# Reshaping a helical minibinder against a cAMP-binding domain

Our starting design is a minibinder of 68 residues, with three helices, and it lays the first two against a largely helical face of its target. That target is a Desulfovibrionaceae cAMP-binding domain, of the kind found in CRP and in the regulatory subunits of cAMP-dependent protein kinases.

Here is the target: MKFPGINLLEELEKDELHELHAVFNTRTLPKNAIIYTPDEREDLTFIIKKGRVRVYLAYADKEFTLAILRPGDLYSTHAGCYIQSLSSTQLLVADVHAMKTLMDRNPVFTRTMVRVLGHILKNTFSIIGGLVFKDIYARLLDYIIDEAQQAGVPHHSGVLIDLNLTIEQLAQLMGASRQTVSTLLNDMLRAGFIIKHGRGQYIIPDLPALKRHASEQCI

And here is the starting binder: PDYSAFREYLENWQRRYEQLVADIREYSGDKDDERIALDMLLLIDFLLGFIYGETDEEVAEIGRRRRQ

Predicted structure:
Amino acid sequence: MKFPGINLLEELEKDELHELHAVFNTRTLPKNAIIYTPDEREDLTFIIKKGRVRVYLAYADKEFTLAILRPGDLYSTHAGCYIQSLSSTQLLVADVHAMKTLMDRNPVFTRTMVRVLGHILKNTFSIIGGLVFKDIYARLLDYIIDEAQQAGVPHHSGVLIDLNLTIEQLAQLMGASRQTVSTLLNDMLRAGFIIKHGRGQYIIPDLPALKRHASEQCI
Amino acid sequence: PDYSAFREYLENWQRRYEQLVADIREYSGDKDDERIALDMLLLIDFLLGFIYGETDEEVAEIGRRRRQ
Repeated sequence: MKFPGINLLEELEKDELHELHAVFNTRTLPKNAIIYTPDEREDLTFIIKKGRVRVYLAYADKEFTLAILRPGDLYSTHAGCYIQSLSSTQLLVADVHAMKTLMDRNPVFTRTMVRVLGHILKNTFSIIGGLVFKDIYARLLDYIIDEAQQAGVPHHSGVLIDLNLTIEQLAQLMGASRQTVSTLLNDMLRAGFIIKHGRGQYIIPDLPALKRHASEQCI
Repeated sequence: PDYSAFREYLENWQRRYEQLVADIREYSGDKDDERIALDMLLLIDFLLGFIYGETDEEVAEIGRRRRQ
């Protein structure tokens, strides 16, 4: 999950906000580093400067990815979630109370917070509400449609999306095995709902038709 | 700044998670599910606390009451 069209890093470079950059400390982390665990009690605010980070739950021998954060994304959390780098990563880290100052100064921070928070709350609600095992296909469809609506690029054959995830990473988002997600993607390819355009890239020839198909699966 | 839309958004999620916790307690009893739902409520309470000007102690007290 990502939040295209908003770049918090560009907002921080504006003259009116430039001095707020000083409340952040840069932290550099290698790929696969655990950044935050549920047992930690110090709440932090961080912005992704470089790389990618996942927010996930781990319990009952399962992992459930709630969100994947990209450069310009903002997160502020309490206990209950693990946070792990997916690539070599730079974070701008501040005390959680810096969040209120940022929100008071520029509405882009509030919009960025709402987008990230919305995915975390929605995905956790779905997982805990007993929908995980019934609706893996529905969640995969919703994810693809959301990417098309938020970050899709017009293409002469439809809408181009770049998931920018491995099959294993996508499976963690769906709460499913890699084999299950691969099978479902291949079913969608065979049915013509998506066309493979490259590694992690697909074309959706008819987005309204895919949305109708998805609505038929969520019941 | 005008937080009214963000407040309404958070209060909507708060009500949904409060109901989810109640449903887990009544129909499931799963302590891991309950803990995770309560942690999401704590996150929501914390963010609402920013908007309402609540202290960290006031927010923590809300969380303790939810865990009983």

The binder's first helix follows the target helix that carries Val114, Leu121 and Phe125. Its second adds a row of hydrophobic side chains alongside, and its third reaches the target's His97.

Every structure and ranking here comes from computer prediction, not from an assay. Each trial makes a substitution in the best design so far, which we call the parent sequence.

## Trial 1: Alanine in place of Leu43

We begin in the binder's second helix, where Leu43 rests against the target's Leu117. With alanine there, the design ranks far lower, and no reliable placement emerges. In this parent sequence, the leucine's bulk may help hold the helix in position.

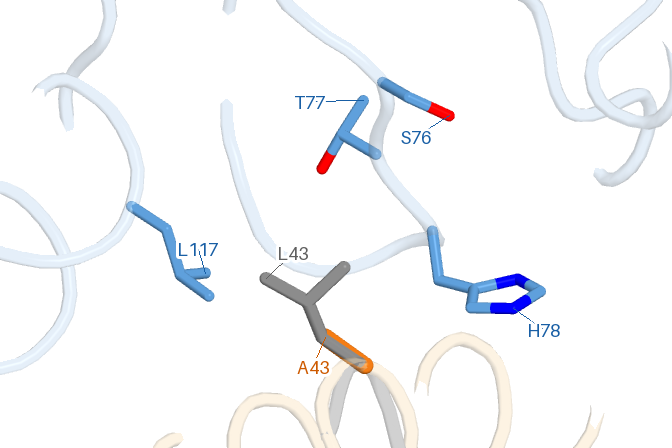
Alanine (orange) in place of Leu43 (gray), overlaid on the parent's pose, with target Ser76, Thr77, His78 and Leu117 in blue. The close-ups each come from a single predicted structure, whose polar contacts are dashed; a bond that most other predictions lack is treated as absent in the text.

## Trial 2: Threonine in place of Leu43

Now threonine, small, branched and polar, replaces the same leucine beside target Leu117. This variant ranks far lower, and its position on the target is uncertain. Like alanine, it may offer too little hydrophobic surface for the interface as it stands.

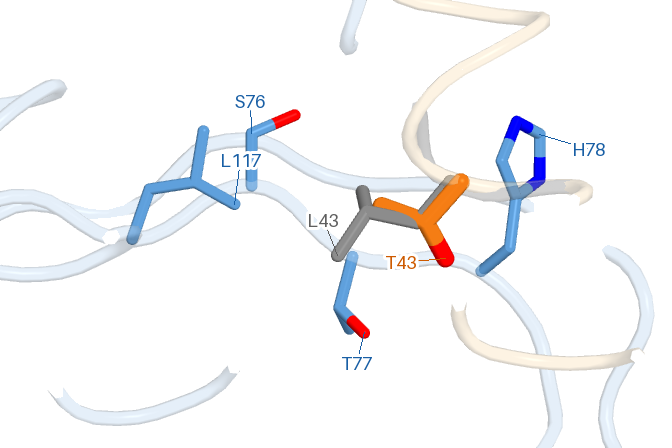
Threonine in place of Leu43, overlaid on the parent's pose near target His78 and Leu117.

## Trial 3: Histidine in place of Phe50

Farther along that helix, Phe50 lies against the target's Val96, Met99 and Lys100. Substituting histidine sends the design far lower in the ranking. It has no dependable placement, so we can only infer that this parent sequence relies on the larger, more hydrophobic ring.

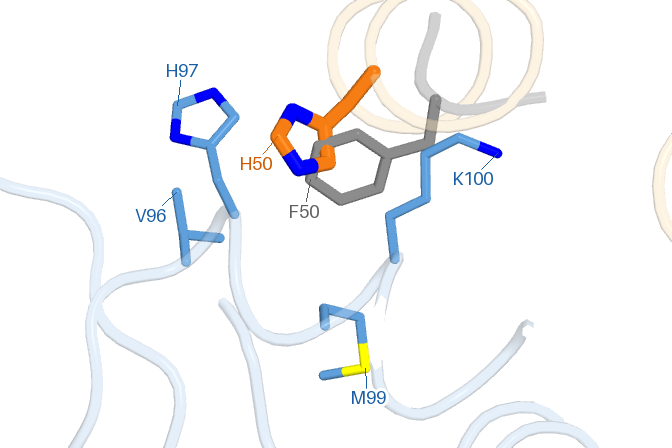
Histidine in place of Phe50, overlaid on the parent's pose near target Val96, Met99 and Lys100.

## Trial 4: Valine in place of Ile36

Ile36, also in the second helix, sits among the target's Leu57, Tyr59 and Ile128. Valine keeps the branching with one carbon fewer. The result ranks far lower, without a convincing arrangement of the complex. That carbon may be needed to fill the space between the target's strand and helix.

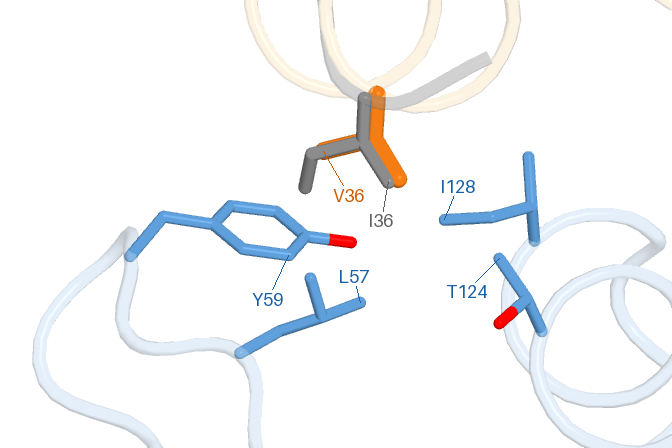
Valine in place of Ile36, with target Leu57, Tyr59, Thr124 and Ile128.

## Trial 5: Tyrosine in place of Asp56

In the binder's third helix, Asp56 makes a hydrogen bond to target His97. With tyrosine in its place, the design ranks lower. The ring only grazes the target's Asp43, probably a poor exchange for the hydrogen bond.

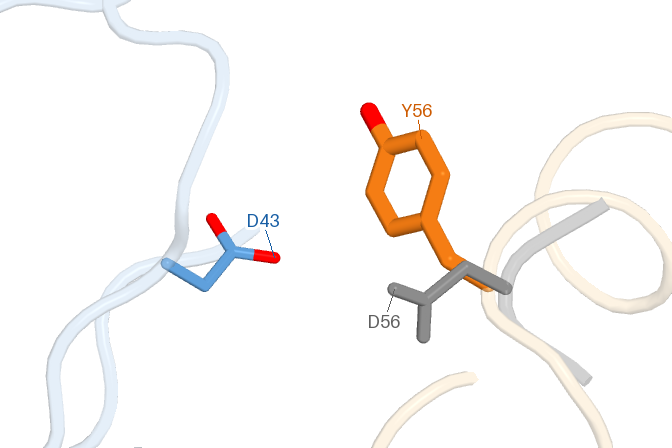
Tyrosine in place of Asp56, near target Asp43, with the parent overlaid on the new pose.

## Trial 6: Methionine in place of Ile36

We return to Ile36 and its target neighbours Leu57, Tyr59 and Ile128, this time with the longer, flexible methionine. It ranks lower. Methionine meets the same residues, and the binder even adds contacts from Tyr3 to target Pro107 and from Leu43 to target Ala79. Together with the valine result, this suggests that isoleucine's shape matters as well as its hydrophobicity.

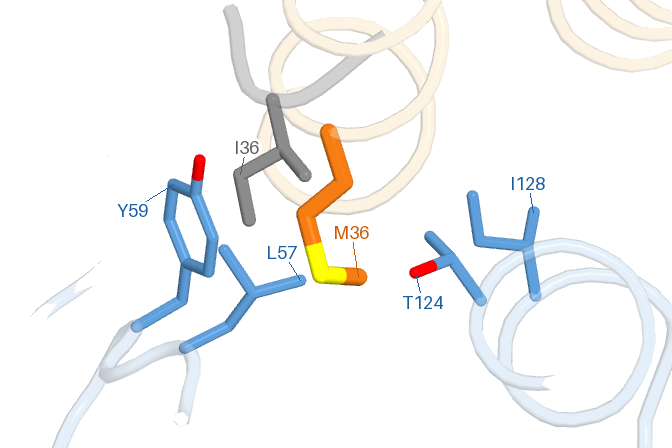
Methionine in place of Ile36, among target Leu57, Tyr59, Thr124 and Ile128.

## Trial 7: Glutamate in place of Tyr17

Tyr17, in the first helix, presses against the target's Leu121 and Phe125 and hydrogen-bonds to their backbone. Glutamate here ranks far lower, leaving the binder's placement unresolved. A carboxylate lacks the ring and normally cannot donate a hydrogen bond, which likely makes it a poor match for this patch.

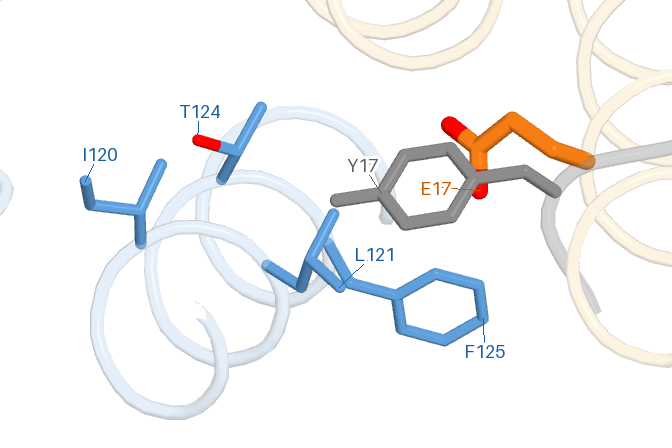
Glutamate in place of Tyr17, overlaid on the parent's pose near target Leu121 and Phe125.

## Trial 8: Methionine in place of Ile24

Later in the first helix, Ile24 only brushes target Ile128. Changing it to methionine puts the design far lower, with no trustworthy placement. So light a contact does not explain the drop, though isoleucine might support the binder's own fold.

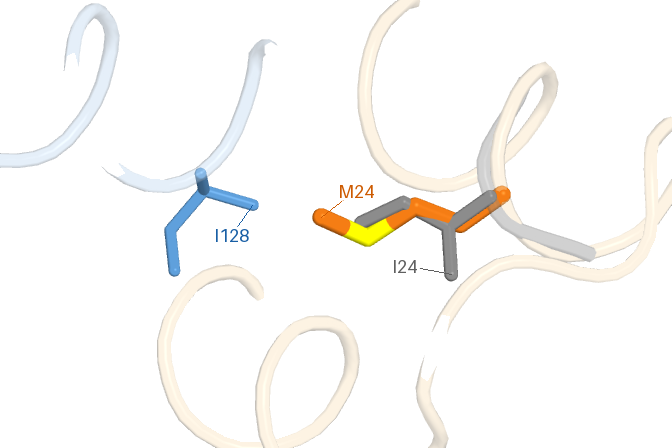
Methionine in place of Ile24, overlaid on the parent's pose near target Ile128.

## Trial 9: Phenylalanine in place of Pro1

At the binder's very tip, Pro1 sits in a loop and hardly reaches target Asp104. The phenylalanine variant ranks lower. Its ring does meet the target's Pro107 and Arg111, so the contacts offer no clear reason for the loss.

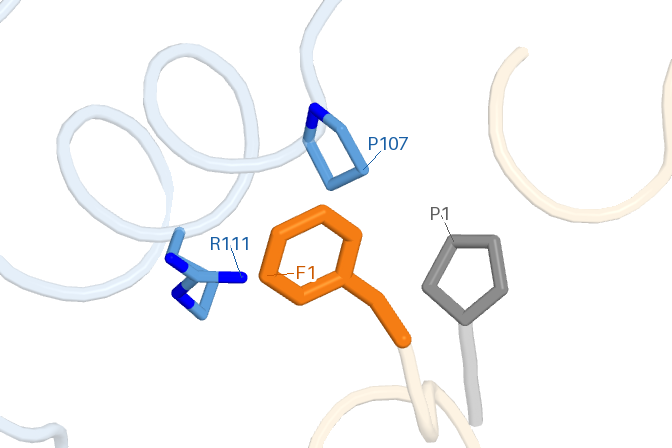
Phenylalanine in place of Pro1, beside target Pro107 and Arg111, with the parent overlaid on the new pose.

## Trial 10: Glutamate in place of Phe6

Early in the first helix, Phe6 leans on the target's Thr110 and Val114. Glutamate trades that ring for a negative charge. The design ranks far higher and becomes the parent sequence.

Glu6 still touches target Val114, and it now lies along target Arg111 and forms a salt bridge with it. Nearby, binder Asp2 gains a backbone hydrogen bond to that arginine, while binder Tyr3 and Leu10 meet target Pro107 and Val114, respectively. The charge pair plausibly anchors this end of the helix and lets its neighbours settle.

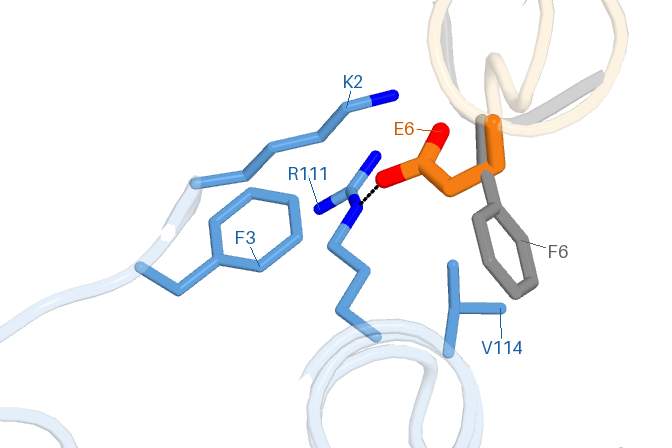
Glutamate in place of Phe6, near target Lys2, Phe3, Arg111 and Val114, with the earlier binder overlaid on the new pose.

## Trial 11: Arginine in place of Tyr17

Carrying Glu6 forward, we put arginine where Tyr17 meets target Leu121 and Phe125 and bonds to their backbone. The variant ranks far lower. The binder sits differently, and the arginine finds no consistent partner. Since both charges fare badly, the site appears to prefer the neutral ring with its hydroxyl.

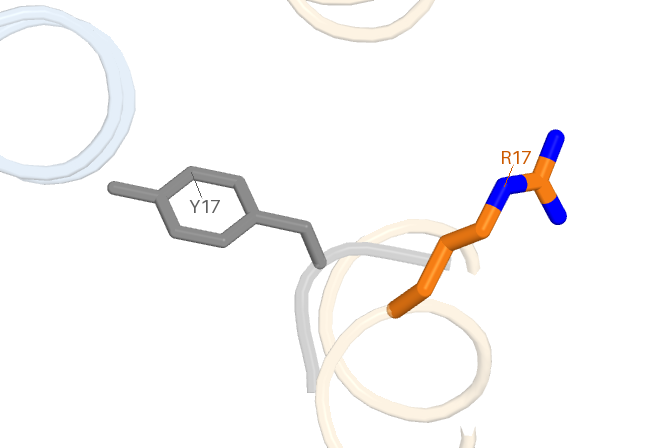
Arginine in place of Tyr17, with the parent overlaid on the variant's pose and no target residue close enough to draw.

## Trial 12: Tyrosine in place of Leu20

One turn along, Leu20 contacts the target's Phe125 and Ile128. Tyrosine in this position ranks lower. It keeps those partners, reaches target Gly129 and hydrogen-bonds to the backbone of Ile128, but binder Asp33 loses its own contact with that isoleucine. Perhaps the larger ring disturbs the fit of the neighbouring helix.

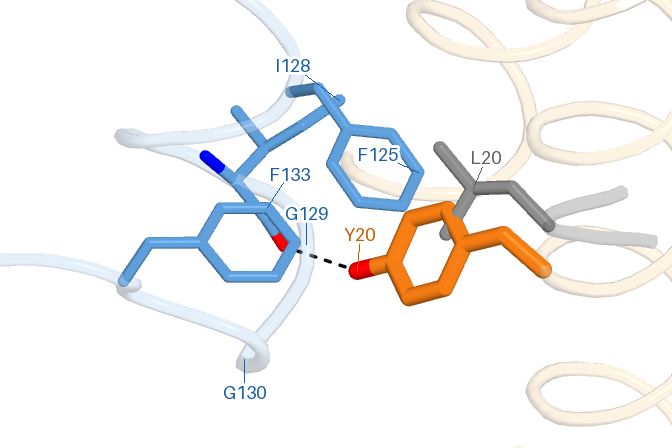
Tyrosine in place of Leu20, with target Phe125, Ile128, Gly129 and Phe133.

## Trial 13: Alanine in place of Leu43, alongside Glu6

In the current parent sequence, Leu43 touches the target's His78, Ala79, Leu117 and Leu121. We see alanine tried here again. It ranks higher, and this variant becomes the parent sequence.

Ala43 gives up target Leu121 but keeps the others. Elsewhere, binder Tyr27, Asp39 and Phe46 gain contacts with target Ile136, Ala79 and Ser76, respectively. The same substitution ranks far lower in the first trial, and only Glu6 distinguishes the two variants. One reading is that, once the first helix is anchored, the leucine's bulk is dispensable and a smaller side chain allows a closer fit.

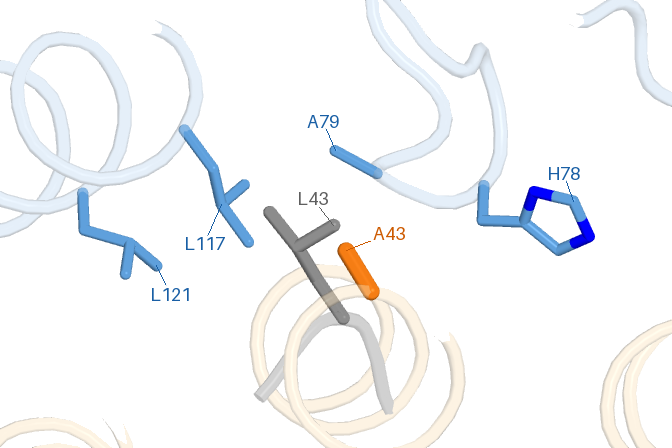
Alanine in place of Leu43, with target His78, Ala79, Leu117 and Leu121.

## Trial 14: Valine in place of Tyr27

The parent sequence now carries Glu6 and Ala43. Late in its first helix, valine replaces Tyr27, which rests on target Ile136 and Ala176. The ranking stays about the same. Valine touches target Val132 and Ile136 and makes a backbone hydrogen bond to target Arg139, while binder Glu26 reaches target Gly175. These contacts may offset the missing ring, but the substitution is not carried forward.

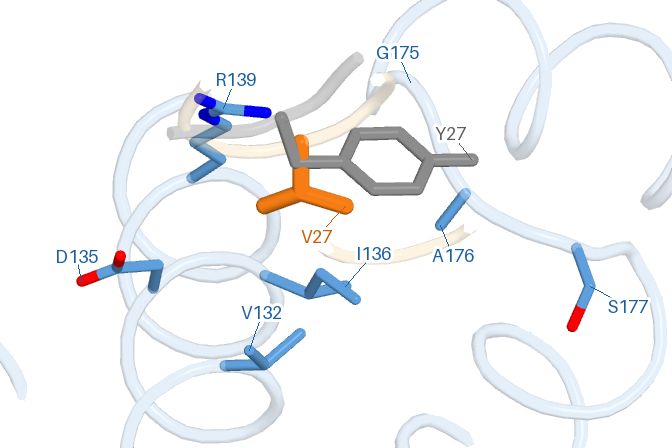
Valine in place of Tyr27, with target Val132, Ile136, Arg139 and Ala176.

## Trial 15: Histidine in place of Phe50, alongside Glu6 and Ala43

Phe50 now contacts the target's Val96, Met99, Lys100 and Met103. With histidine there, the design ranks roughly level with the parent sequence, which we keep.

The histidine lies against target Met103, Asp104 and Thr110, hydrogen-bonding to the threonine. Among other shifts, binder Tyr3 gains target Arg111, while binder Asp56 loses its bond to target His97. Compared with the third trial, the interface seems better able to rearrange around a polar ring.

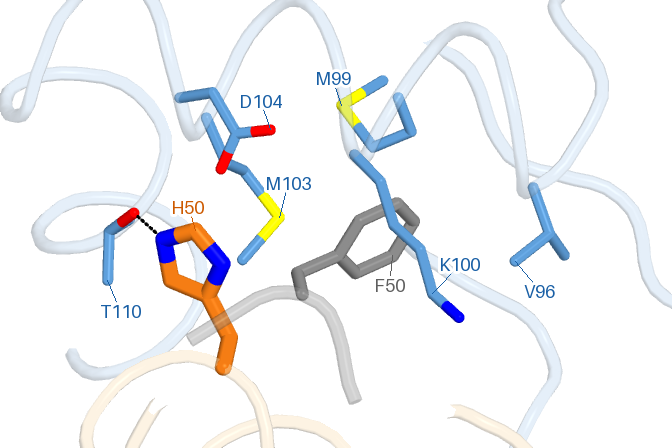
Histidine in place of Phe50, with target Val96, Met103, Asp104 and Thr110.

## Trial 16: Valine in place of Asp39

Asp39, in the second helix, touches Ala79 in a target loop. Substituting valine makes little difference to the ranking, so aspartate stays. Valine meets target Leu57, and binder Arg35, Ile36 and Met40 pick up target Tyr59, Phe64 and Leu66, respectively. However, binder Glu6 and Leu10 lose some packing, and binder Asp33 loses its hydrogen bond to target Tyr59. The gains and losses may simply cancel.

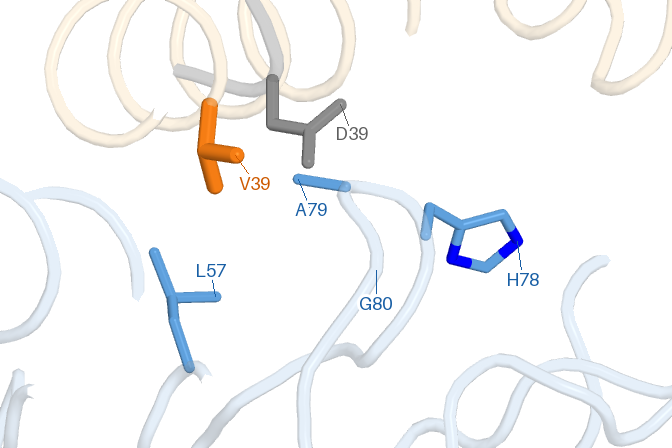
Valine in place of Asp39, with target Leu57, His78, Ala79 and Gly80.

## Trial 17: Methionine in place of Arg16

Back in the first helix, Arg16 lies against target Phe125. Methionine offers a long side chain without the charge. The two designs rank about equally, and the parent sequence stands. Methionine touches the same ring, with some contacts reshuffled elsewhere, suggesting that arginine contributes mainly through its hydrocarbon stem.

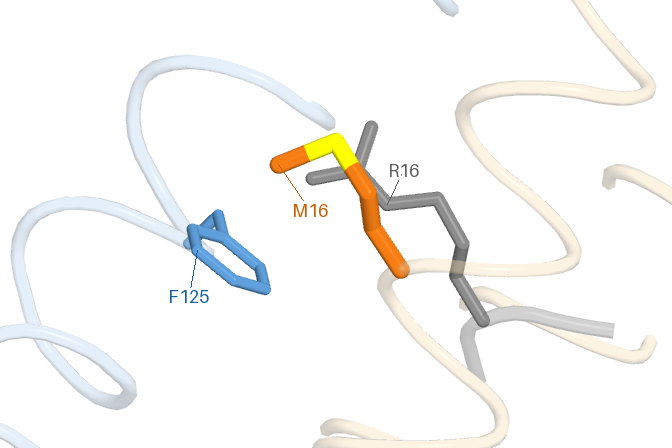
Methionine in place of Arg16, beside target Phe125.

## Trial 18: Asparagine in place of Asp33

Early in the second helix, Asp33 hydrogen-bonds to target Tyr59 and touches target Ile128. Its neutral counterpart, asparagine, leaves the rank essentially unchanged and is not kept. The Ile128 contact survives and the hydrogen bond goes, while, among other shifts, binder Glu6 and Tyr9 reach target Phe3. That bond appears dispensable, or at least replaceable.

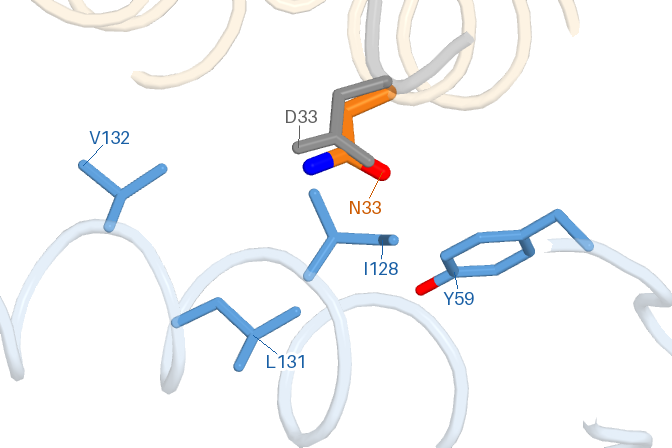
Asparagine in place of Asp33, with target Tyr59, Ile128, Leu131 and Val132.

## What this target wants from a binder

The best design overall has glutamate in place of Phe6 and alanine in place of Leu43. It ranks far higher than the start, and its interface is predicted with confidence.

Here is its sequence: PDYSAEREYLENWQRRYEQLVADIREYSGDKDDERIALDMLLAIDFLLGFIYGETDEEVAEIGRRRRQ

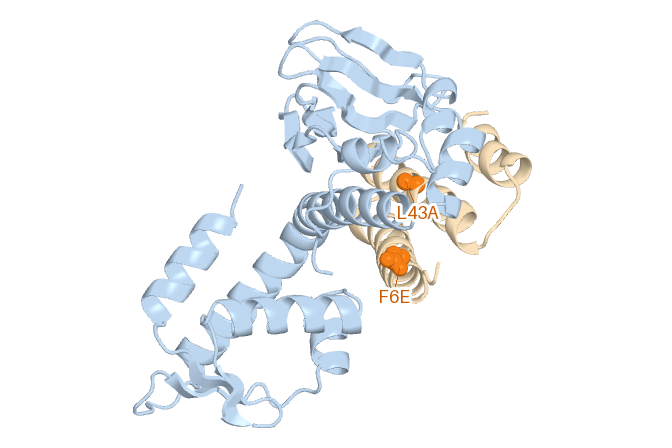
The whole final complex, with the target pale blue, the binder pale orange, and the binder's Glu6 and Ala43 as orange spheres.

The predictions favor a hydrophobic core with a matched charge at its edge. On the binder's first helix, that means glutamate at position 6 facing target Arg111, tyrosine at 17 against target Leu121 and Phe125, and leucine in preference to tyrosine at 20. Binder Trp13, Met40, Phe46 and Leu47 also line the modelled core, though no trial tests them.

On the second helix, the predictions favor isoleucine at 36 and, with Glu6 present, alanine at 43. Phenylalanine is the safer choice at 50, since histidine is tolerated only in the improved design. Trials on the starting sequence also support keeping the binder's Pro1, Ile24 and Asp56, while positions 16, 27, 33 and 39 each accept the alternative tried.

The things to avoid, by these predictions, are a charge at 17, a shorter or more flexible side chain at 36, and a small residue at 43 while position 6 is still phenylalanine.